Designing a nanobody against a DUF2796 domain-containing protein

The target was a DUF2796 domain-containing protein from Gammaproteobacteria, possibly just one domain of it: MNSKHFAMLLLVPLATVALTPANGADESPPPSAASLKVTDRGPLIFIEFQAPVEAIAGASEGKLEGAAALEIAEGIIKKLRKIRPANTSSRAQCKILSGEAEARPSEDEEGDHRVDVMGMWVMECQKPPLLKYLDISLFKAMPAVNAIDAYYFSDTAQIFKRLTPASKRLSW

The starting nanobody was: EVQLVESGGGLVQAGGSLRLSCVASGIIISSSPMAWYRQPPGNERDWVATILDENPFYADSVKGRFTVSRDNAKNTLYLQMNSLEPEDTATYYCWDPDKNIWGQGTLVTVSS

Backbone model:
């Protein structure tokens, strides 16, 4: 019996937010609009990028909708299909098996239509235990993207790091 | 007992289509990546396709011809294979990498 009814989430109290009160200093920053998910399953490593077109194109014109958003997304998708998404240690002996990119419709919190860009890559490593990091190389294709919230998932670890053009290594 | 069981293989002419099924029992596959591999005669297993959450991934040799999907209500992984070529001849296996469980395979033979 599948239930799509997501019960109203009783959010955990914000006590954890209060654990790092830097008196008007750094609170937890809002999530980046761009995200990267790395799923590590031994010899296969899956890399998934997602961001709204506005975040990739720059926010100078507000929301992008409809055919205009799709046209801009097509340009970004062409770049993503040509790019190597990350560099790795040669010791792990990794190669890219596949890479794709597409546009997907979505809605923001207000119910307004938007277009997200997805990039999806599969990497195969012959020495998986020697793979300890990815140096993300996506920023060069997307100069307006200043941060990517990166997540790494394996059988034994879950790691989060906000990447920037100056700090683009996701390690585990 | 935990099993993955493939079915749907057979003999088909080039240009034809087949749909493979992989039924899981003893595990739930809806929340994990699931993959299709194939082993051509006399060769090693090659990756074909993976579904991760709702995102499919394909080997370059099958893009545009094959579609991976799953039906969570039936706990079943599918591979729709269209425009089959003789080079697609292989034993096809499904794999749950989280549990490291392989099926027994189903043979697909594509005649020219």
């Amino acid at each position: 019996m599948n239930s799509k009814h997501f019960a109203m989430l009783l959010l955990v109290p914000l006590a954890t937010v209060a654990l790092t009160p830097a008196n008007g200093a750094d609170e937890s920053p809002p999530p980046s609009a761009a995200s990267l998910k790395v799923t590590d399953r031994g010899p296969l490593i899956f890399i998934e990028f997602q961001a709204p077109v506005e975040a990739i194109a720059g926010a100078s014109e507000g929301k992008l909708e409809g055919a205009a958003a799709l046209e801009i997304a097509e340009g970004i998708i062409k770049k993503l299909r040509k790019i190597r998404p990350a560099n790795t240690s040669s010791r792990a002996q990794c190669k890219i098996l596949s890479g794709e990119a597409e546009a997907r419709p979505s809605e923001d919190e207000e119910g307004d239509h938007r277009v997200d860009v997805m990039g999806m890559w599969v990497m195969e490593c012959q020495k998986p235990p020697l793979l300890k990091y990815l140096d993300i190389s996506l920023f060069k294709a997307m100069p307006a993207v200043n941060a990517i919230d990166a997540y790494y998932f394996s059988d034994t670890a879950q790691i989060f790091k906000r990447l920037t053009p100056a700090s683009k290594r996701l390690s585990w | 007992e935990v099993q993955l069981v493939e079915s749907g293989g057979g003999l088909v002419q080039a240009g034809g289509s087949l749909r493979l099924s992989c039924v899981a029992s003893g595990i739930i596959i809806s929340s994990s990546p699931m993959a299709w591999y194939r082993q051509p005669p006399g060769n090693e297993r090659d990756w074909v396709a993976t579904i991760l959450d709702e995102n499919p991934f394909y080997a370059d040799s099958v893009k545009g011809r094959f579609t991976v999907s799953r039906d969570n209500a039936k706990n079943t992984l599918y591979l729709q294979m269209n425009s089959l070529e003789p080079e697609d001849t292989a034993t096809y296996y499904c794999w749950d990498p989280d549990k490291n469980i392989w099926g027994q395979g189903t043979l697909v033979t594509v005649s020219s």

The site lay mostly on target strands, where hydrophobic L44, F46, L97, M120 and V122 were accompanied by charged K37, R41, E48 and E100. The nanobody met it with its CDR loops and framework residues Y37, W47 and K63. Residues are numbered sequentially along each chain, not by an antibody scheme.

All structures and binding effects were computed, not measured. Each design was built from, and compared with, the working design, meaning the best one so far.

N55L, in CDR2, made predicted binding weaker. The asparagine had hydrogen-bonded to target E48 and R104 while resting against M120. Leucine has no polar side-chain atoms and kept only the M120 contact. The pose also shifted, with binder F57 leaving target F46. Losing the polar partner for two charged residues was a likely cost.

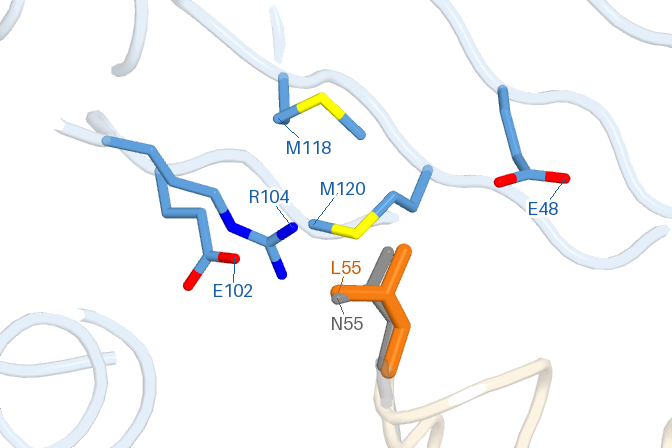
N55L near target E48, R104 and M120, with the old binder laid onto the new pose, the old side chain gray, the new one orange and target residues blue. Throughout, dashed lines are the polar contacts of just the one model drawn; the text follows the consensus of the predictions, so the two can differ.

With N55G, predicted binding was much weaker. The model could not place this nanobody with confidence, so there were no new contacts to compare. Glycine offers no side chain to target E48, R104 or M120, and it may also have loosened CDR2.

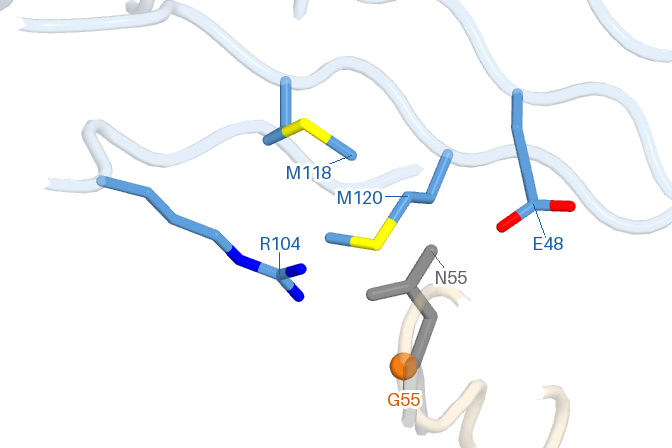
N55G, laid onto the earlier design's pose, near target E48, R104 and M120.

The CDR2 pair F57W+Y58A left predicted binding about the same. Tryptophan covered the same target residues as phenylalanine: F46, E48, M120, W121 and V122. Alanine kept the hydrogen bond to target S98, which came from the backbone and needed no tyrosine ring. Elsewhere, binder N55 lost its hydrogen bonds while binder Y37 gained one to target E124. The starting sequence remained the working design.

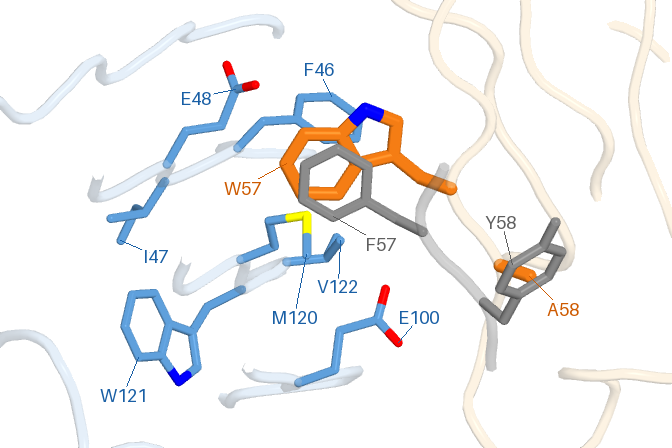
F57W+Y58A, with target F46, E48, M120, W121 and V122.

P97I, in CDR3, gave stronger predicted binding and became the working design. Both proline and isoleucine lay against target R41, and as the pose shifted, binder P33 moved off that arginine. The contacts did not explain the gain. Isoleucine may have fitted the arginine's hydrocarbon stem better, or removing proline may have let the loop settle.

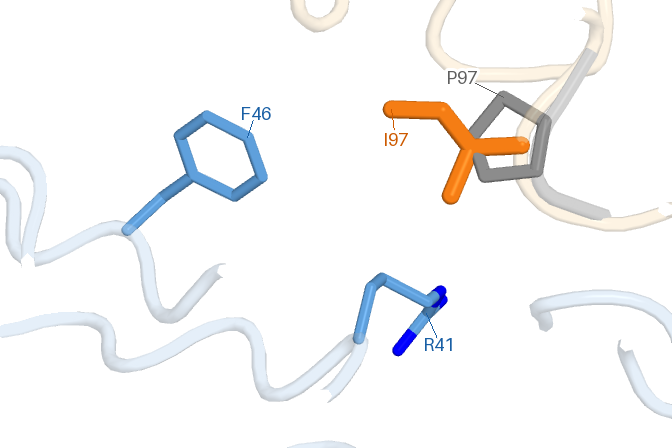
P97I beside target R41 and F46, with the old binder laid onto the new pose.

Predicted binding hardly moved with T50S+D53E, both in CDR2. Serine stayed against target F46 despite lacking threonine's methyl group. The aspartate had formed a salt bridge with target K37, whereas the longer glutamate found no lasting partner. In the shifted pose, binder I97 reached target F46. Either the bridge mattered little or its loss was offset, and the pair was not kept.

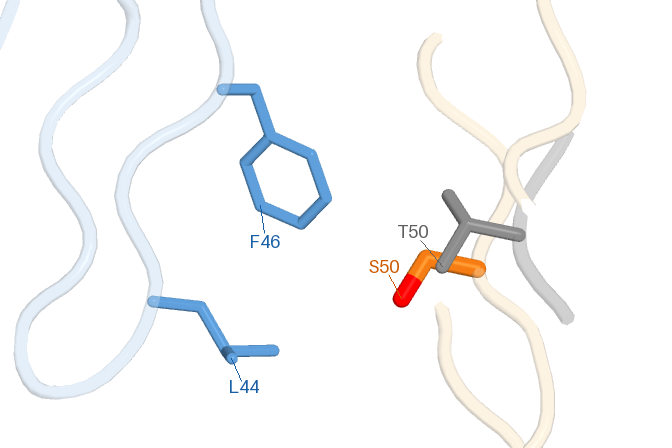
T50S, with target L44 and F46.

P33S, in CDR1, also left predicted binding essentially unchanged and was set aside. The proline no longer had a steady target contact, and serine only grazed target R41. Small gains and losses elsewhere accompanied a shift in pose. Position 33 seemed to sit at the margin of the interface.

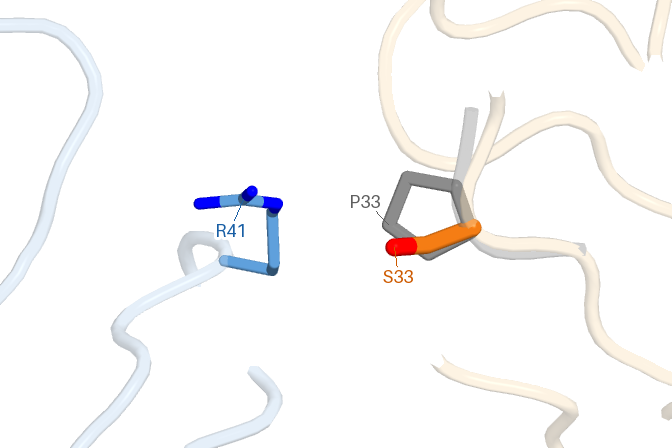
P33S near target R41, with the old binder laid onto the new pose.

Y58P+I97V made predicted binding much weaker. Proline preserved the backbone hydrogen bond to target S98, while valine traded isoleucine's packing against target R41 for a backbone hydrogen bond. The pose shifted, and binder L52, D53 and N55 lost their contacts with target T39, K37 and E48, respectively. Proline's rigid backbone or valine's shorter reach could have been responsible, but neither was tested alone.

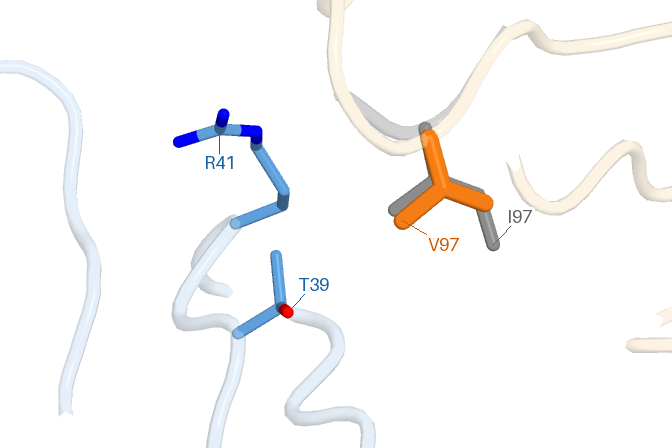
I97V, with target T39 and R41 and the old binder laid onto the new pose.

Predicted binding was stronger with N55K, which joined P97I in the working design. Asparagine's hydrogen bonds to target E48 and R104 gave way to a salt bridge with E48. The pose shifted as well, bringing binder Y37 to target E124 and binder W95 to target P43, though binder I97 slipped off R41. Taken with leucine and glycine, this suggested that position 55 benefited from a polar partner for E48, preferably a positive one.

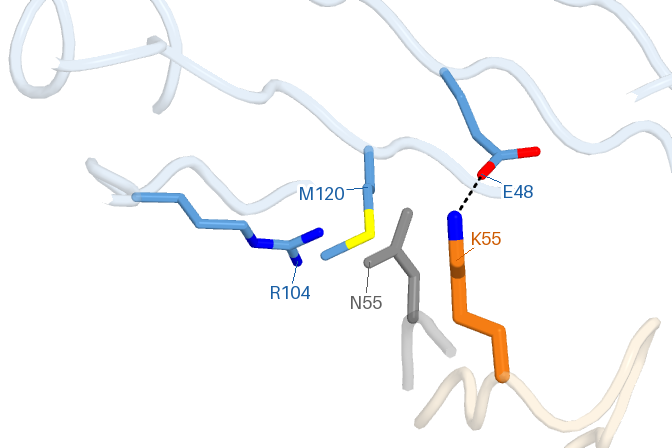
N55K, with target E48, R104 and M120.

F57I gave far weaker predicted binding. The phenylalanine had lain against target F46, E48 and V122. Isoleucine kept F46 and V122 and reached M120, but lost E48, and binder K63 lost a hydrogen bond to target S98. Since tryptophan had been tolerated in a paired change, the surface probably called for a broad, flat ring rather than just any hydrophobic group.

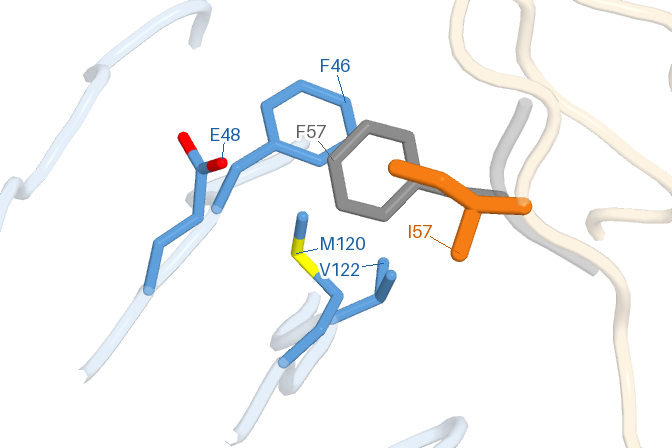
F57I, with target F46, E48, M120 and V122.

L52I, in CDR2, likewise made predicted binding much weaker. Leucine and isoleucine both touched target T39 and F46, so the contacts offered no explanation. The two have the same atoms, but isoleucine branches closer to the backbone, which may have spoiled a close fit or strained the loop.

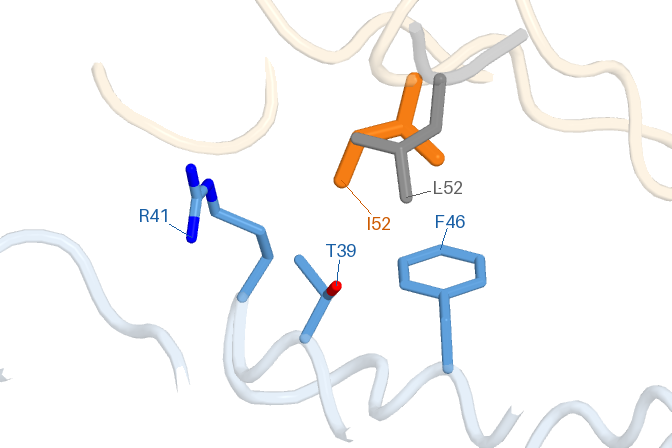
L52I, with target T39, R41 and F46.

Y58H+A59L, in CDR2, produced stronger predicted binding, and both changes entered the working design. Histidine retained the backbone hydrogen bond to target S98. Alanine had only brushed target L97, whereas leucine settled against it. Neighboring framework residue D60 gained a backbone-to-backbone hydrogen bond with L97 and a contact with S98. Filling out a hydrophobic contact was a plausible benefit, although the credit could not be divided between the changes. One possible drawback was that binder K55 now sat near the similarly charged target K37.

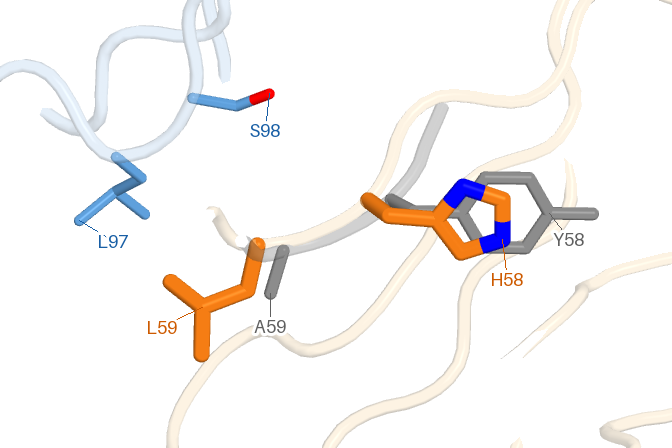
Y58H+A59L, with target L97 and S98.

P33T+I97M made no real difference to predicted binding and was not carried forward. Threonine hydrogen-bonded to and leaned on target R41, which proline had only skimmed. Methionine kept isoleucine's contact with R41 and extended to target L44. Additional contacts did not necessarily make a better design.

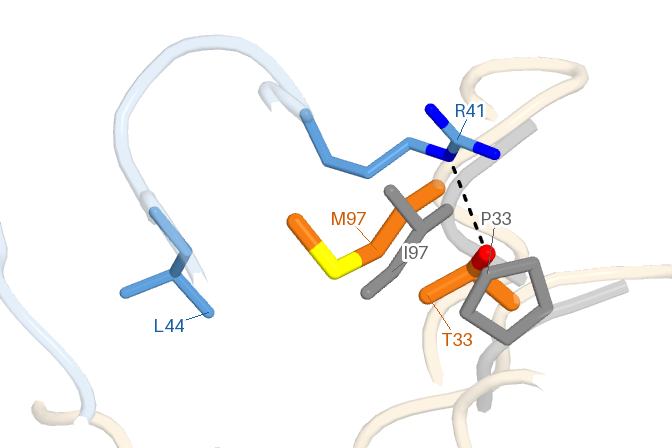
P33T+I97M, with target R41 and L44.

Predicted binding became much weaker with F57R. Arginine kept phenylalanine's contacts with target F46 and V122 and formed a salt bridge with E48, but lost M120. Binder K55 already paired with E48, so a second positive charge may have added little while placing a polar group on a largely hydrophobic patch. As with isoleucine, the missing aromatic ring was the likely problem.

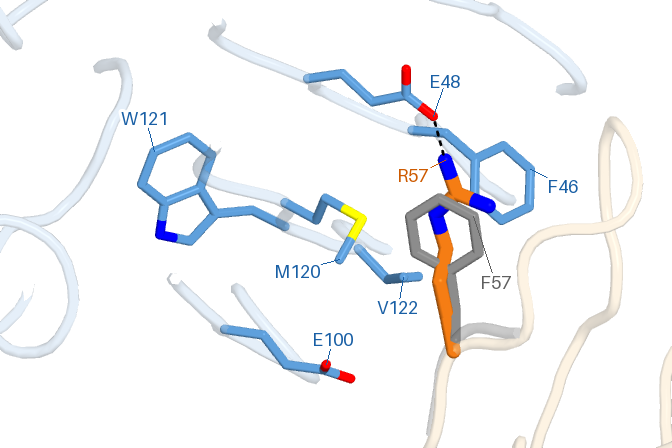
F57R, with target F46, E48, M120 and V122.

P56Q, in CDR2, left predicted binding about level, and the working design kept its proline. That residue had only a glancing contact with target E100, and glutamine had an equally faint one with M120. Although it lay between two well-engaged residues, position 56 seemed to contribute little directly.

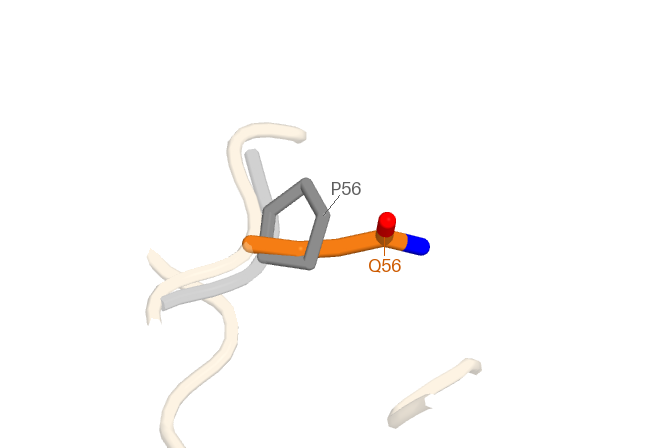
P56Q, with no target residue close enough to be drawn.

D53R+I97L resulted in weaker predicted binding. Arginine gained a hydrogen bond to target T39 and a salt bridge with E48, but put a positive charge beside K37, aspartate's former partner. Leucine kept isoleucine's contact with target R41 and added L44 and F46. Because the K37 bridge had earlier been lost without evident cost, repulsion was a likelier explanation than the missing bridge, though leucine could also have contributed.

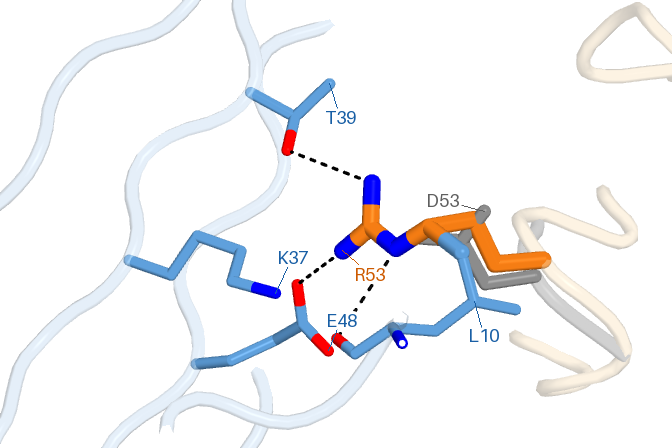
D53R, with target K37, T39 and E48.

D98V, in CDR3, made predicted binding far weaker. The aspartate had formed a salt bridge with target R41, which valine scarcely reached. Leaving that arginine without its negative partner was the probable cause.

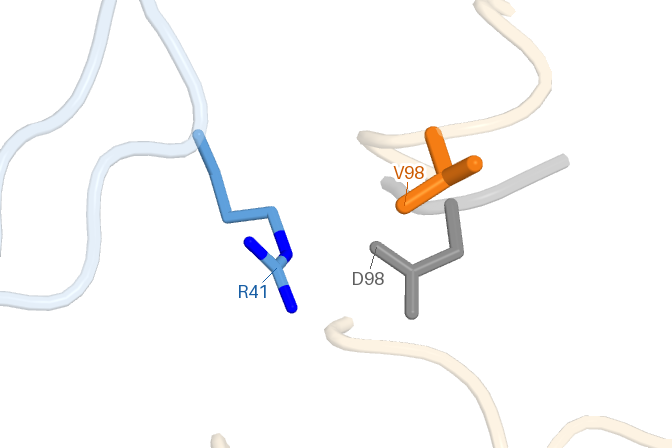
D98V, with target R41.

The best design overall carried N55K+Y58H+A59L+P97I. Its predicted binding was much stronger than that of the starting nanobody, and its interface was modelled with confidence.

Its sequence was: EVQLVESGGGLVQAGGSLRLSCVASGIIISSSPMAWYRQPPGNERDWVATILDEKPFHLDSVKGRFTVSRDNAKNTLYLQMNSLEPEDTATYYCWDIDKNIWGQGTLVTVSS

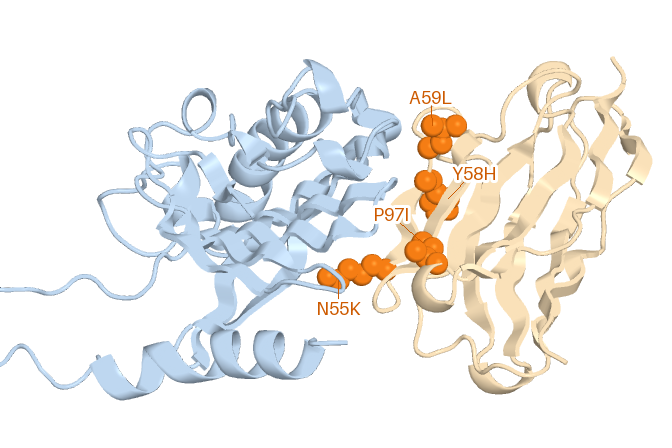
The whole final complex, with the target pale blue, the binder pale orange and the side chains that differ from the start as orange spheres.

The predictions favored a binder that covered the target's hydrophobic strand surface with well-fitting shapes. That meant an aromatic ring at binder position 57 over target F46, M120 and V122, and leucine at 52 against target T39 and F46. Isoleucine at 97, beside target R41, was preferred to proline. Leucine at 59, against target L97, was favored together with histidine at 58, a position that bonded to target S98 through its backbone. Binder Y37 and W47 also covered target L44, but were never varied.

The predictions also favored complementary charges, above all aspartate at binder position 98 for target R41 and lysine at 55 for target E48. Binder positions 33 and 56 appeared tolerant, as did the conservative pair at 50 and 53. The changes to avoid were a nonaromatic residue at 57, isoleucine at 52, leucine or glycine at 55, and removal of the acid at 98. Proline at 58 with valine at 97, and arginine at 53 with leucine at 97, were disfavored as pairs.